# Side-chain swaps in a minibinder against a Staphylococcaceae helix-turn-helix protein

The target was a helix-turn-helix domain-containing protein from Staphylococcaceae.

Target sequence: MFLTVKETAELLRMSERQVYKLIQQNVIPHIKIKGKILVEREELLLSIKHKEDSDNAKNKTTTITD

Starting binder sequence: SEEELEGLSVEELIALARELVENSGLSKEILFMIMQTFNPYVEDHGKPKVPVTPGMSKKEMVDALVDYAEKSDTPAEELRFFVGVLIDYIND

Co-folded model of the target and the binder:
């Protein structure tokens, strides 16, 4: 399920500005289609879970597939 | 805060952006990074990028933003986003 940035911000309880900043930094998984940013919900939630589990480890990069 | 920015006119938001850029000690490199956050936002909303390059001065980048805002049909919302990003970086 793909979310807009607004929906992503609501899910994460963040401002849209912070979500755009994290997207610019390539911290959260996203795709761009004709300039529109979409975030795959399950991949986002997995990236958060893996980041939490690896606070003292650095080996997870989320890859988005079509 | 987001709420305080909602009360500002387009002209007030432009004046605030200029003041923050010139008087906060912000480098042109950081302003360029702010533009790199702003441009995905405007593209995500179906609008063209503000045309900025890494070699631009702070004044040139703000002038490009103002020119963009003058042509936009929703300049206040976009300027609030921009000023909000500025404030976030300055307070960081």
């Amino acid at each position: 399920m793909f979310l807009t940035v607004k929906e992503t911000a609501e899910l994460l309880r963040m401002s849209e500005r912070q979500v755009y900043k994290l997207i610019q930094q390539n911290v959260i998984p996203h795709i761009k289609i004709k300039g529109k940013i979409l975030v795959e919900r399950e991949e986002l939630l997995l990236s958060i879970k893996h980041k939490e589990d690896s606070d003292n480890a650095k080996n997870k990069t989320t890859t988005i597939t079509d | 805060s987001e709420e305080e920015l909602e009360g500002l006119s387009v002209e007030e938001l432009i004046a605030l952006a200029r003041e923050l850029v010139e008087n906060s000690g912000l480098s042109k490199e950081i302003l360029f990074m702010i533009m790199q956050t702003f441009n995905p936002y405007v593209e995500d909303h179906g609008k063209p990028k503000v045309p900025v390059t890494p070699g631009m001065s702070k004044k040139e980048m703000v002038d490009a933003l103002v020119d963009y805002a003058e042509k936009s049909d929703t300049p206040a919302e976009e300027l609030r986003f921009f000023v909000g990003v500025l404030i976030d970086y300055i307070n960081d």

All structures and binding outcomes described here were predicted by computation, not measured.

## Contacts around target Arg17, Tyr20 and Lys21

The first mutant, Phe81Asp/Gly84Ala, altered helix 5 of the binder, where Phe81 lay against target Arg17 and Tyr20 and Gly84 grazed Arg17. It was predicted to bind far less tightly than the starting sequence, which remained the working design. No reliable complex emerged. Replacing an aromatic ring with a small carboxylate may have left those long target side chains unsupported.

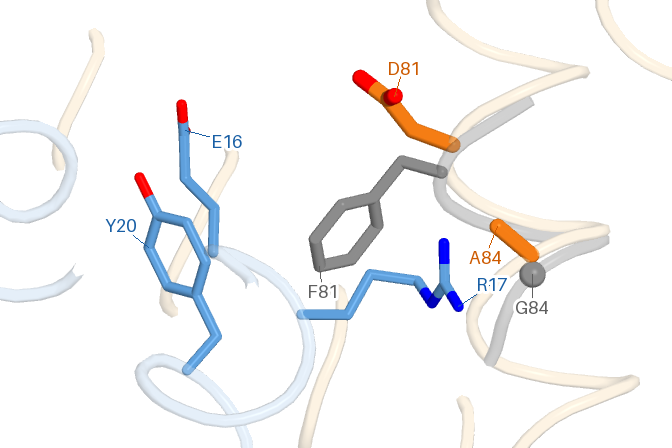
Phe81Asp/Gly84Ala overlaid on the earlier pose near target Glu16, Arg17 and Tyr20, with old side chains gray, new ones orange and target residues blue. Throughout, dashed lines are the polar contacts of just the one model drawn; the description keeps to bonds found in a majority of the models.

Asp44Gln/Phe81Tyr paired that ring position with one in helix 3. Binder Asp44 hydrogen-bonded to target Tyr20, formed a salt bridge with Lys36 and engaged the backbone from Gly35 to Ile37. When binding was computed, it was much weaker than for the working design. The model could not place the mutant with confidence. Glutamine is longer than aspartate and uncharged, so it may have disrupted this network, although the added hydroxyl at 81 could also have mattered.

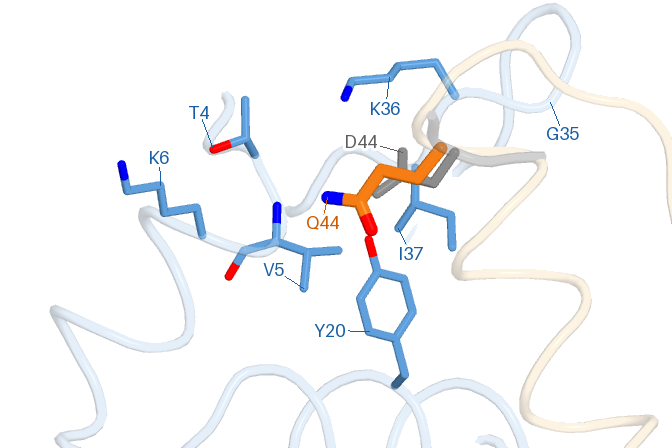
Asp44Gln overlaid on the earlier pose beside target Tyr20, Gly35, Lys36 and Ile37.

In Thr37Phe/Tyr89Lys, the binder's original threonine had rested on target Tyr20 and Lys21, and its tyrosine on Lys21. The mutant was expected to bind far less avidly than the working design. Its position on the target was uncertain. Phenylalanine may have been too bulky, and the new lysine may have been repelled by Lys21.

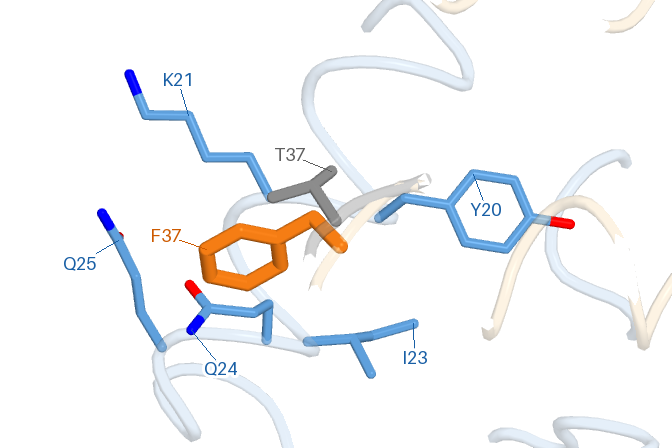
Thr37Phe overlaid on the earlier pose near target Tyr20, Lys21 and Gln24.

Asp88Asn/Tyr89Leu/Asp92Asn changed the binder's C-terminal end, where Asp88 paired with target Arg17, Tyr89 leaned on Lys21 and Asp92 formed a salt bridge with that lysine. With these swaps, predicted binding fell sharply. No dependable pose was found, plausibly because two negative charges and a ring were withdrawn together from a basic surface.

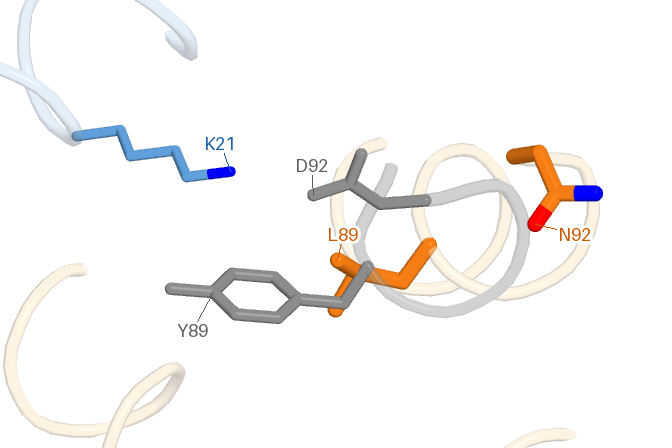
Tyr89Leu and Asp92Asn overlaid on the earlier pose beside target Lys21.

Val85Leu/Asp92Gln replaced the binder valine that touched target Arg17 and the aspartate paired with Lys21. This variant was predicted to bind far more tightly and became the working design. Leu85 reached both Arg17 and Lys21, while Gln92 only brushed Lys21, whose salt bridge passed to binder Asp88. Fuller contact with the aliphatic stems of the basic residues may have helped, as may the rearranged charges, but the swaps were not tested separately.

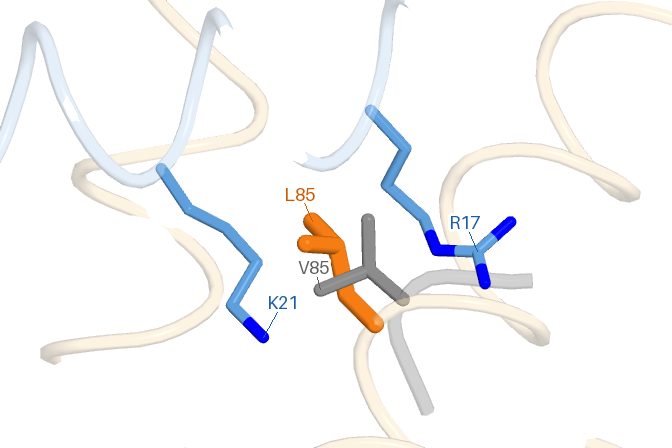
Val85Leu beside target Arg17 and Lys21.

## Binder position 44 and the target's Gly35–Ile37 segment

Asp44Gln/Asp88Trp exchanged two binder carboxylates, one bonded to target Tyr20 and the Gly35–Ile37 segment, the other now bridging Arg17 and Lys21. Computed binding was much weaker than for the working design. The complex was poorly defined, perhaps because neither replacement could form a salt bridge.

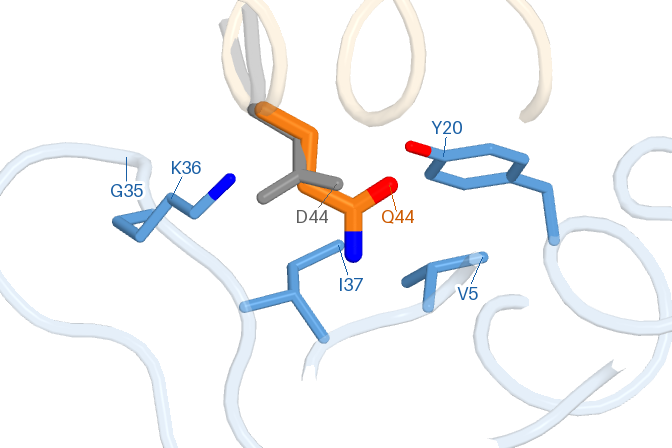
Asp44Gln overlaid on the earlier pose near target Val5, Tyr20 and Gly35–Ile37.

Asp44Met/Asp88Tyr altered the same pair, with their ties to target Tyr20 and Lys36 and to Arg17 and Lys21. The mutant was expected to bind far less avidly than the working design. Again no trustworthy pose resulted. Methionine is a poor hydrogen-bond partner and tyrosine is neutral, so added hydrophobic surface apparently could not substitute for the acids.

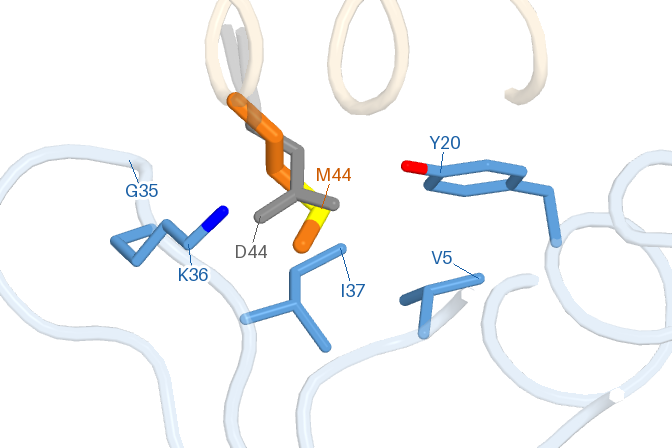
Asp44Met overlaid on the earlier pose near target Tyr20, Lys36 and Ile37.

Glu2Ser/Asp44Ser/Tyr89Phe involved the Asp44 network, the salt bridge from Glu2 in binder helix 1 to target Arg17, and Tyr89's light contact with target Lys21 and Gln25. These swaps lowered predicted binding greatly. The binder found no well-supported placement. Serine can hydrogen-bond, but it probably lacked the reach and charge of the residues it replaced.

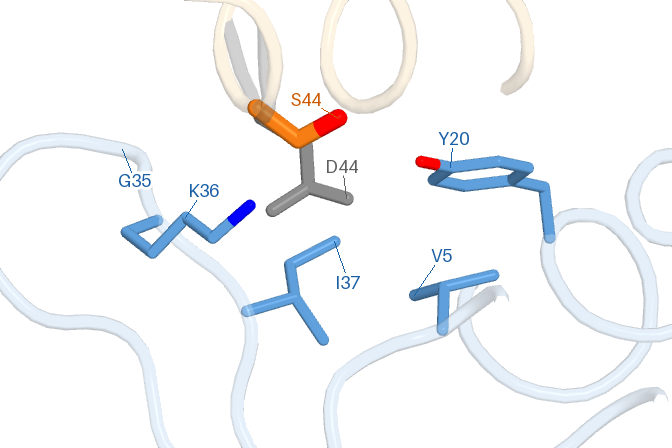
Asp44Ser overlaid on the earlier pose near target Tyr20, Gly35 and Lys36.

## The surface around target Tyr20

Gln36Glu/Tyr41Arg lay in binder helix 3, where Gln36 skimmed target Gln24 and Tyr41 sat against Tyr20. The variant was predicted to bind far less tightly than the working design. Its docking was unresolved. Arginine removed an aromatic partner for Tyr20 and brought positive charge toward a basic face, a plausible cost that could not be separated from that of the new glutamate.

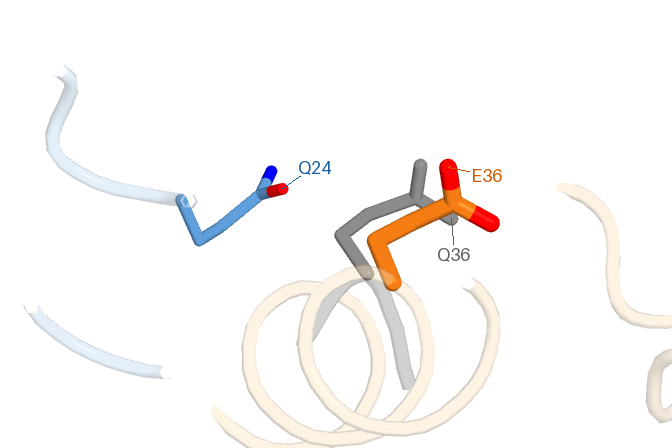
Gln36Glu overlaid on the earlier pose beside target Gln24.

Phe81Ser/Leu85Asp exchanged the binder residues that covered target Arg17 and Tyr20, and Arg17 and Lys21, respectively. Binding was computed to be much weaker than for the working design. No credible complex formed in the model. An acid near basic residues might seem attractive, but it apparently could not offset the loss of so much nonpolar contact.

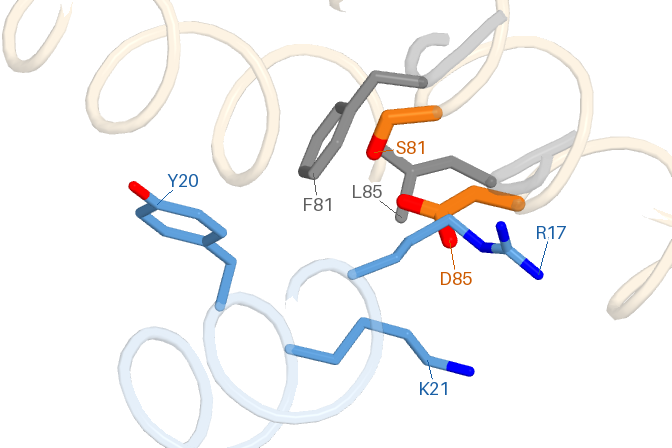
Phe81Ser/Leu85Asp overlaid on the earlier pose near target Arg17, Tyr20 and Lys21.

Gln36His/Tyr41Leu/Gly84Gln changed the binder ring that met target Tyr20 and two residues at the margins of Gln24 and Arg17. This mutant was expected to bind far less avidly than the working design. Its pose was unreliable. As in the earlier Tyr41 mutant, losing the ring was a possible cause, though the other swaps may have contributed.

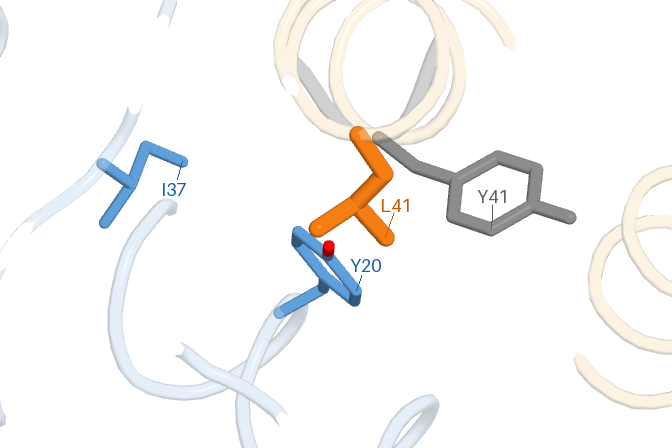
Tyr41Leu overlaid on the earlier pose beside target Tyr20 and Ile37.

Asp44Glu/Gln92Trp lengthened the binder acid that met target Tyr20 and Gly35–Ile37, and enlarged the terminal residue that brushed Lys21. With both swaps, predicted binding dropped steeply. No convincing arrangement was obtained. Since glutamate kept the charge, the result hinted that position 44 needed aspartate's short reach, unless the tryptophan was responsible.

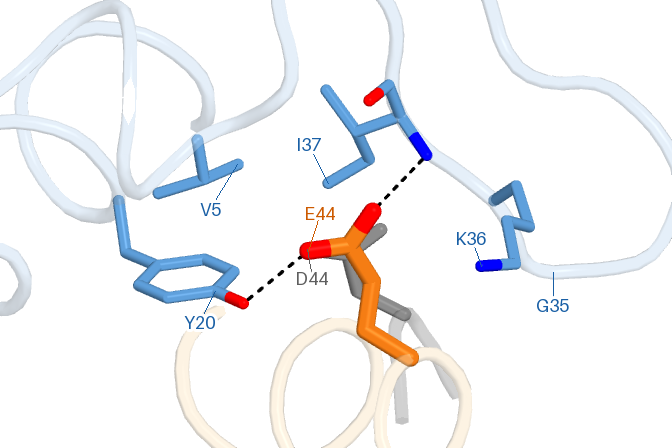
Asp44Glu near target Val5, Tyr20 and Gly35–Ile37.

## Helix 5 and its neighbours near target Arg17

In Glu43Leu/Gly84Leu, binder Glu43 had touched target Gly35 and Gly84 had only grazed Arg17. The variant was predicted to bind less tightly than the working design. Leu43 kept the Gly35 contact, Leu84 settled against Arg17, and binder Gln36 moved onto target Gln24. These contacts did not explain the decline, although losing an acid near target Lys32, its partner in the starting design, may have mattered.

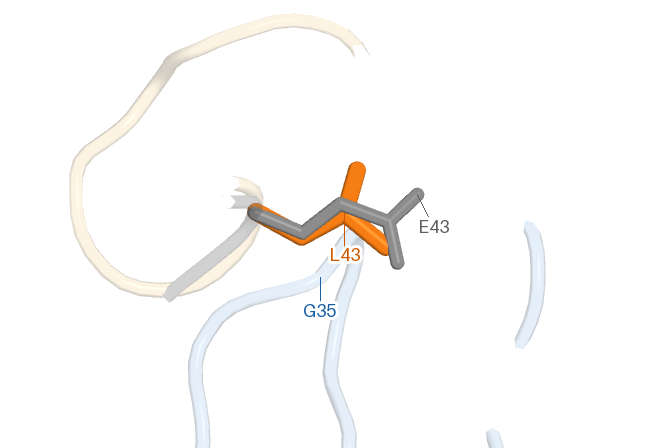
Glu43Leu beside target Gly35.

Leu85Phe/Gln92Ser replaced the binder leucine spanning target Arg17 and Lys21 and the glutamine at the edge of Lys21. Computed binding was weaker than for the working design. Phe85 touched only Arg17, and Ser92 made no lasting contact. Binder Phe81 gained target Glu16, but Thr37 lost target Tyr20 and Asp88 lost its bridge to Lys21. The larger ring may have shifted the binder's seating.

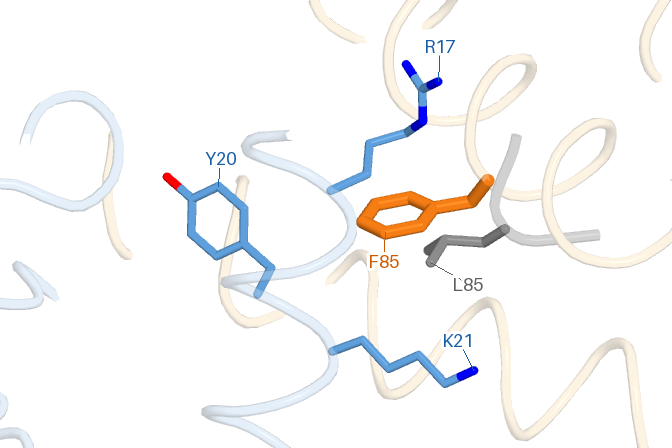
Leu85Phe beside target Arg17, Tyr20 and Lys21.

Glu2Arg/Gly84Leu changed two binder neighbours of target Arg17, a salt-bridge partner and a glycine in glancing contact. The mutant was expected to bind far less avidly than the working design. Leu84 again lay against Arg17, whereas Arg2 held no persistent contact with the target. Charge reversal probably turned attraction into repulsion, though Leu84, present in two weakened mutants, could have shared the cost.

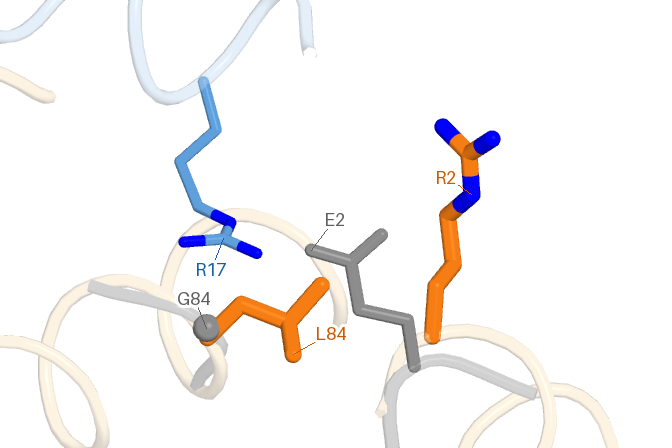
Glu2Arg/Gly84Leu around target Arg17.

## Helix 3 and target Gln24

Gly7Lys/Thr37Ile combined a binder helix 1 position that made no sustained target contact with the threonine now resting on target Tyr20, Lys21 and Gln24. With these swaps, predicted binding rose, and the mutant became the working design. Lys7 stayed clear of the target, and Ile37 kept the threonine's partners. Isoleucine, also β-branched but more hydrophobic, may have filled the site better without phenylalanine's bulk. Replacing glycine could equally have steadied helix 1.

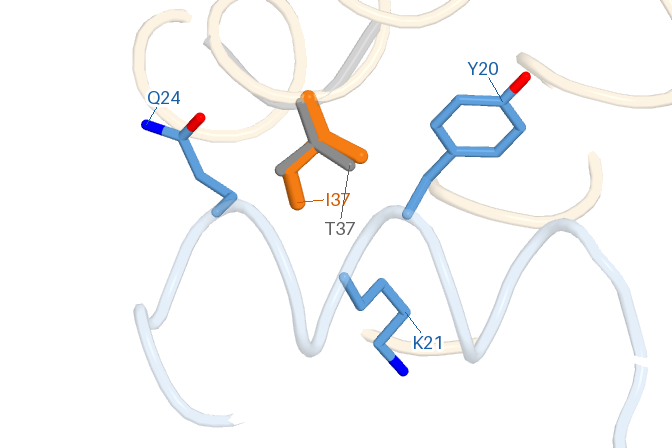
Thr37Ile against target Tyr20, Lys21 and Gln24.

Met33Asp/Pro40Leu/Leu85Thr altered three binder positions. Met33 had no regular target contact, Pro40 lightly touched target Tyr20, Gln24, Lys32, Gly35 and Ile37, and Leu85 covered Arg17 and Lys21. The variant was predicted to bind more tightly than the working design and replaced it. Leu40 nestled against target Ile23, Gln24, Lys32 and Ile37, while Asp33 brushed Gln24 and binder Gln36 gained a hydrogen bond to it. Thr85 only grazed Arg17, and the Asp88 bridge to Lys21 disappeared. Filling the partly hydrophobic patch at position 40 may have outweighed these losses, but no swap was isolated.

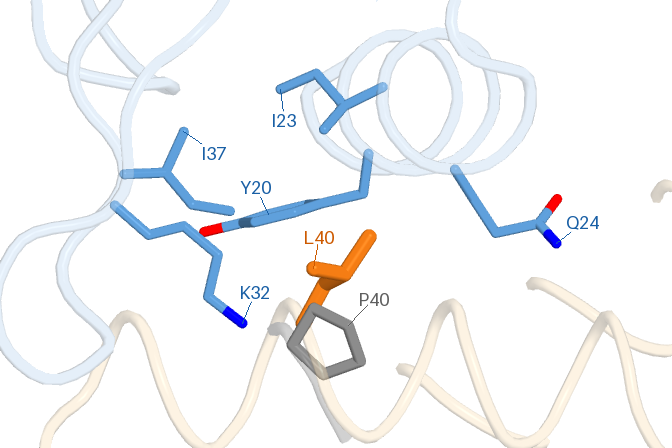
Pro40Leu among target Tyr20, Ile23, Gln24, Lys32 and Ile37.

## What the target favors in a binder

The best design overall carried Gly7Lys/Met33Asp/Thr37Ile/Pro40Leu/Val85Thr/Asp92Gln relative to the start. It was predicted to bind far more strongly than the starting design, with a confidently modelled interface.

Final binder sequence: SEEELEKLSVEELIALARELVENSGLSKEILFDIMQIFNLYVEDHGKPKVPVTPGMSKKEMVDALVDYAEKSDTPAEELRFFVGTLIDYINQ

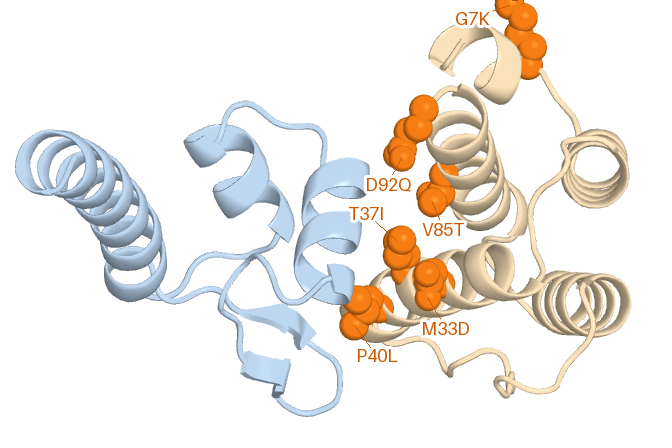
The whole final complex, with the target pale blue, the binder pale orange and side chains differing from the start as orange spheres.

Because every mutant combined swaps, the preferences at individual positions remained inferences. The predictions favored a binder whose helices 3 and 5 enclosed target Tyr20, with aromatic rings at binder positions 41 and 81. They favored branched aliphatic residues at 37, against target Tyr20, Lys21 and Gln24, and at 40, against target Ile23 and Ile37. Binder Gln36 supplied a hydrogen bond to target Gln24, and Tyr89 supported Lys21.

Around this core, the predictions favored acids facing the target's basic residues: binder Glu2 and Asp88 at Arg17, Glu43 at Lys32, and Asp44 at Lys36, Tyr20 and the adjoining backbone. Every mutant lacking Asp44 fared far worse, even with glutamate there. Position 85 accepted modest, uncharged side chains, and position 92 did not need a charge.

The features to avoid, by these predictions, were positive charge near target Arg17 and Lys21, loss of the rings at binder 41 or 81, and aromatic bulk at 37, 85 or 88. No mutant that enlarged Gly84 was favored either.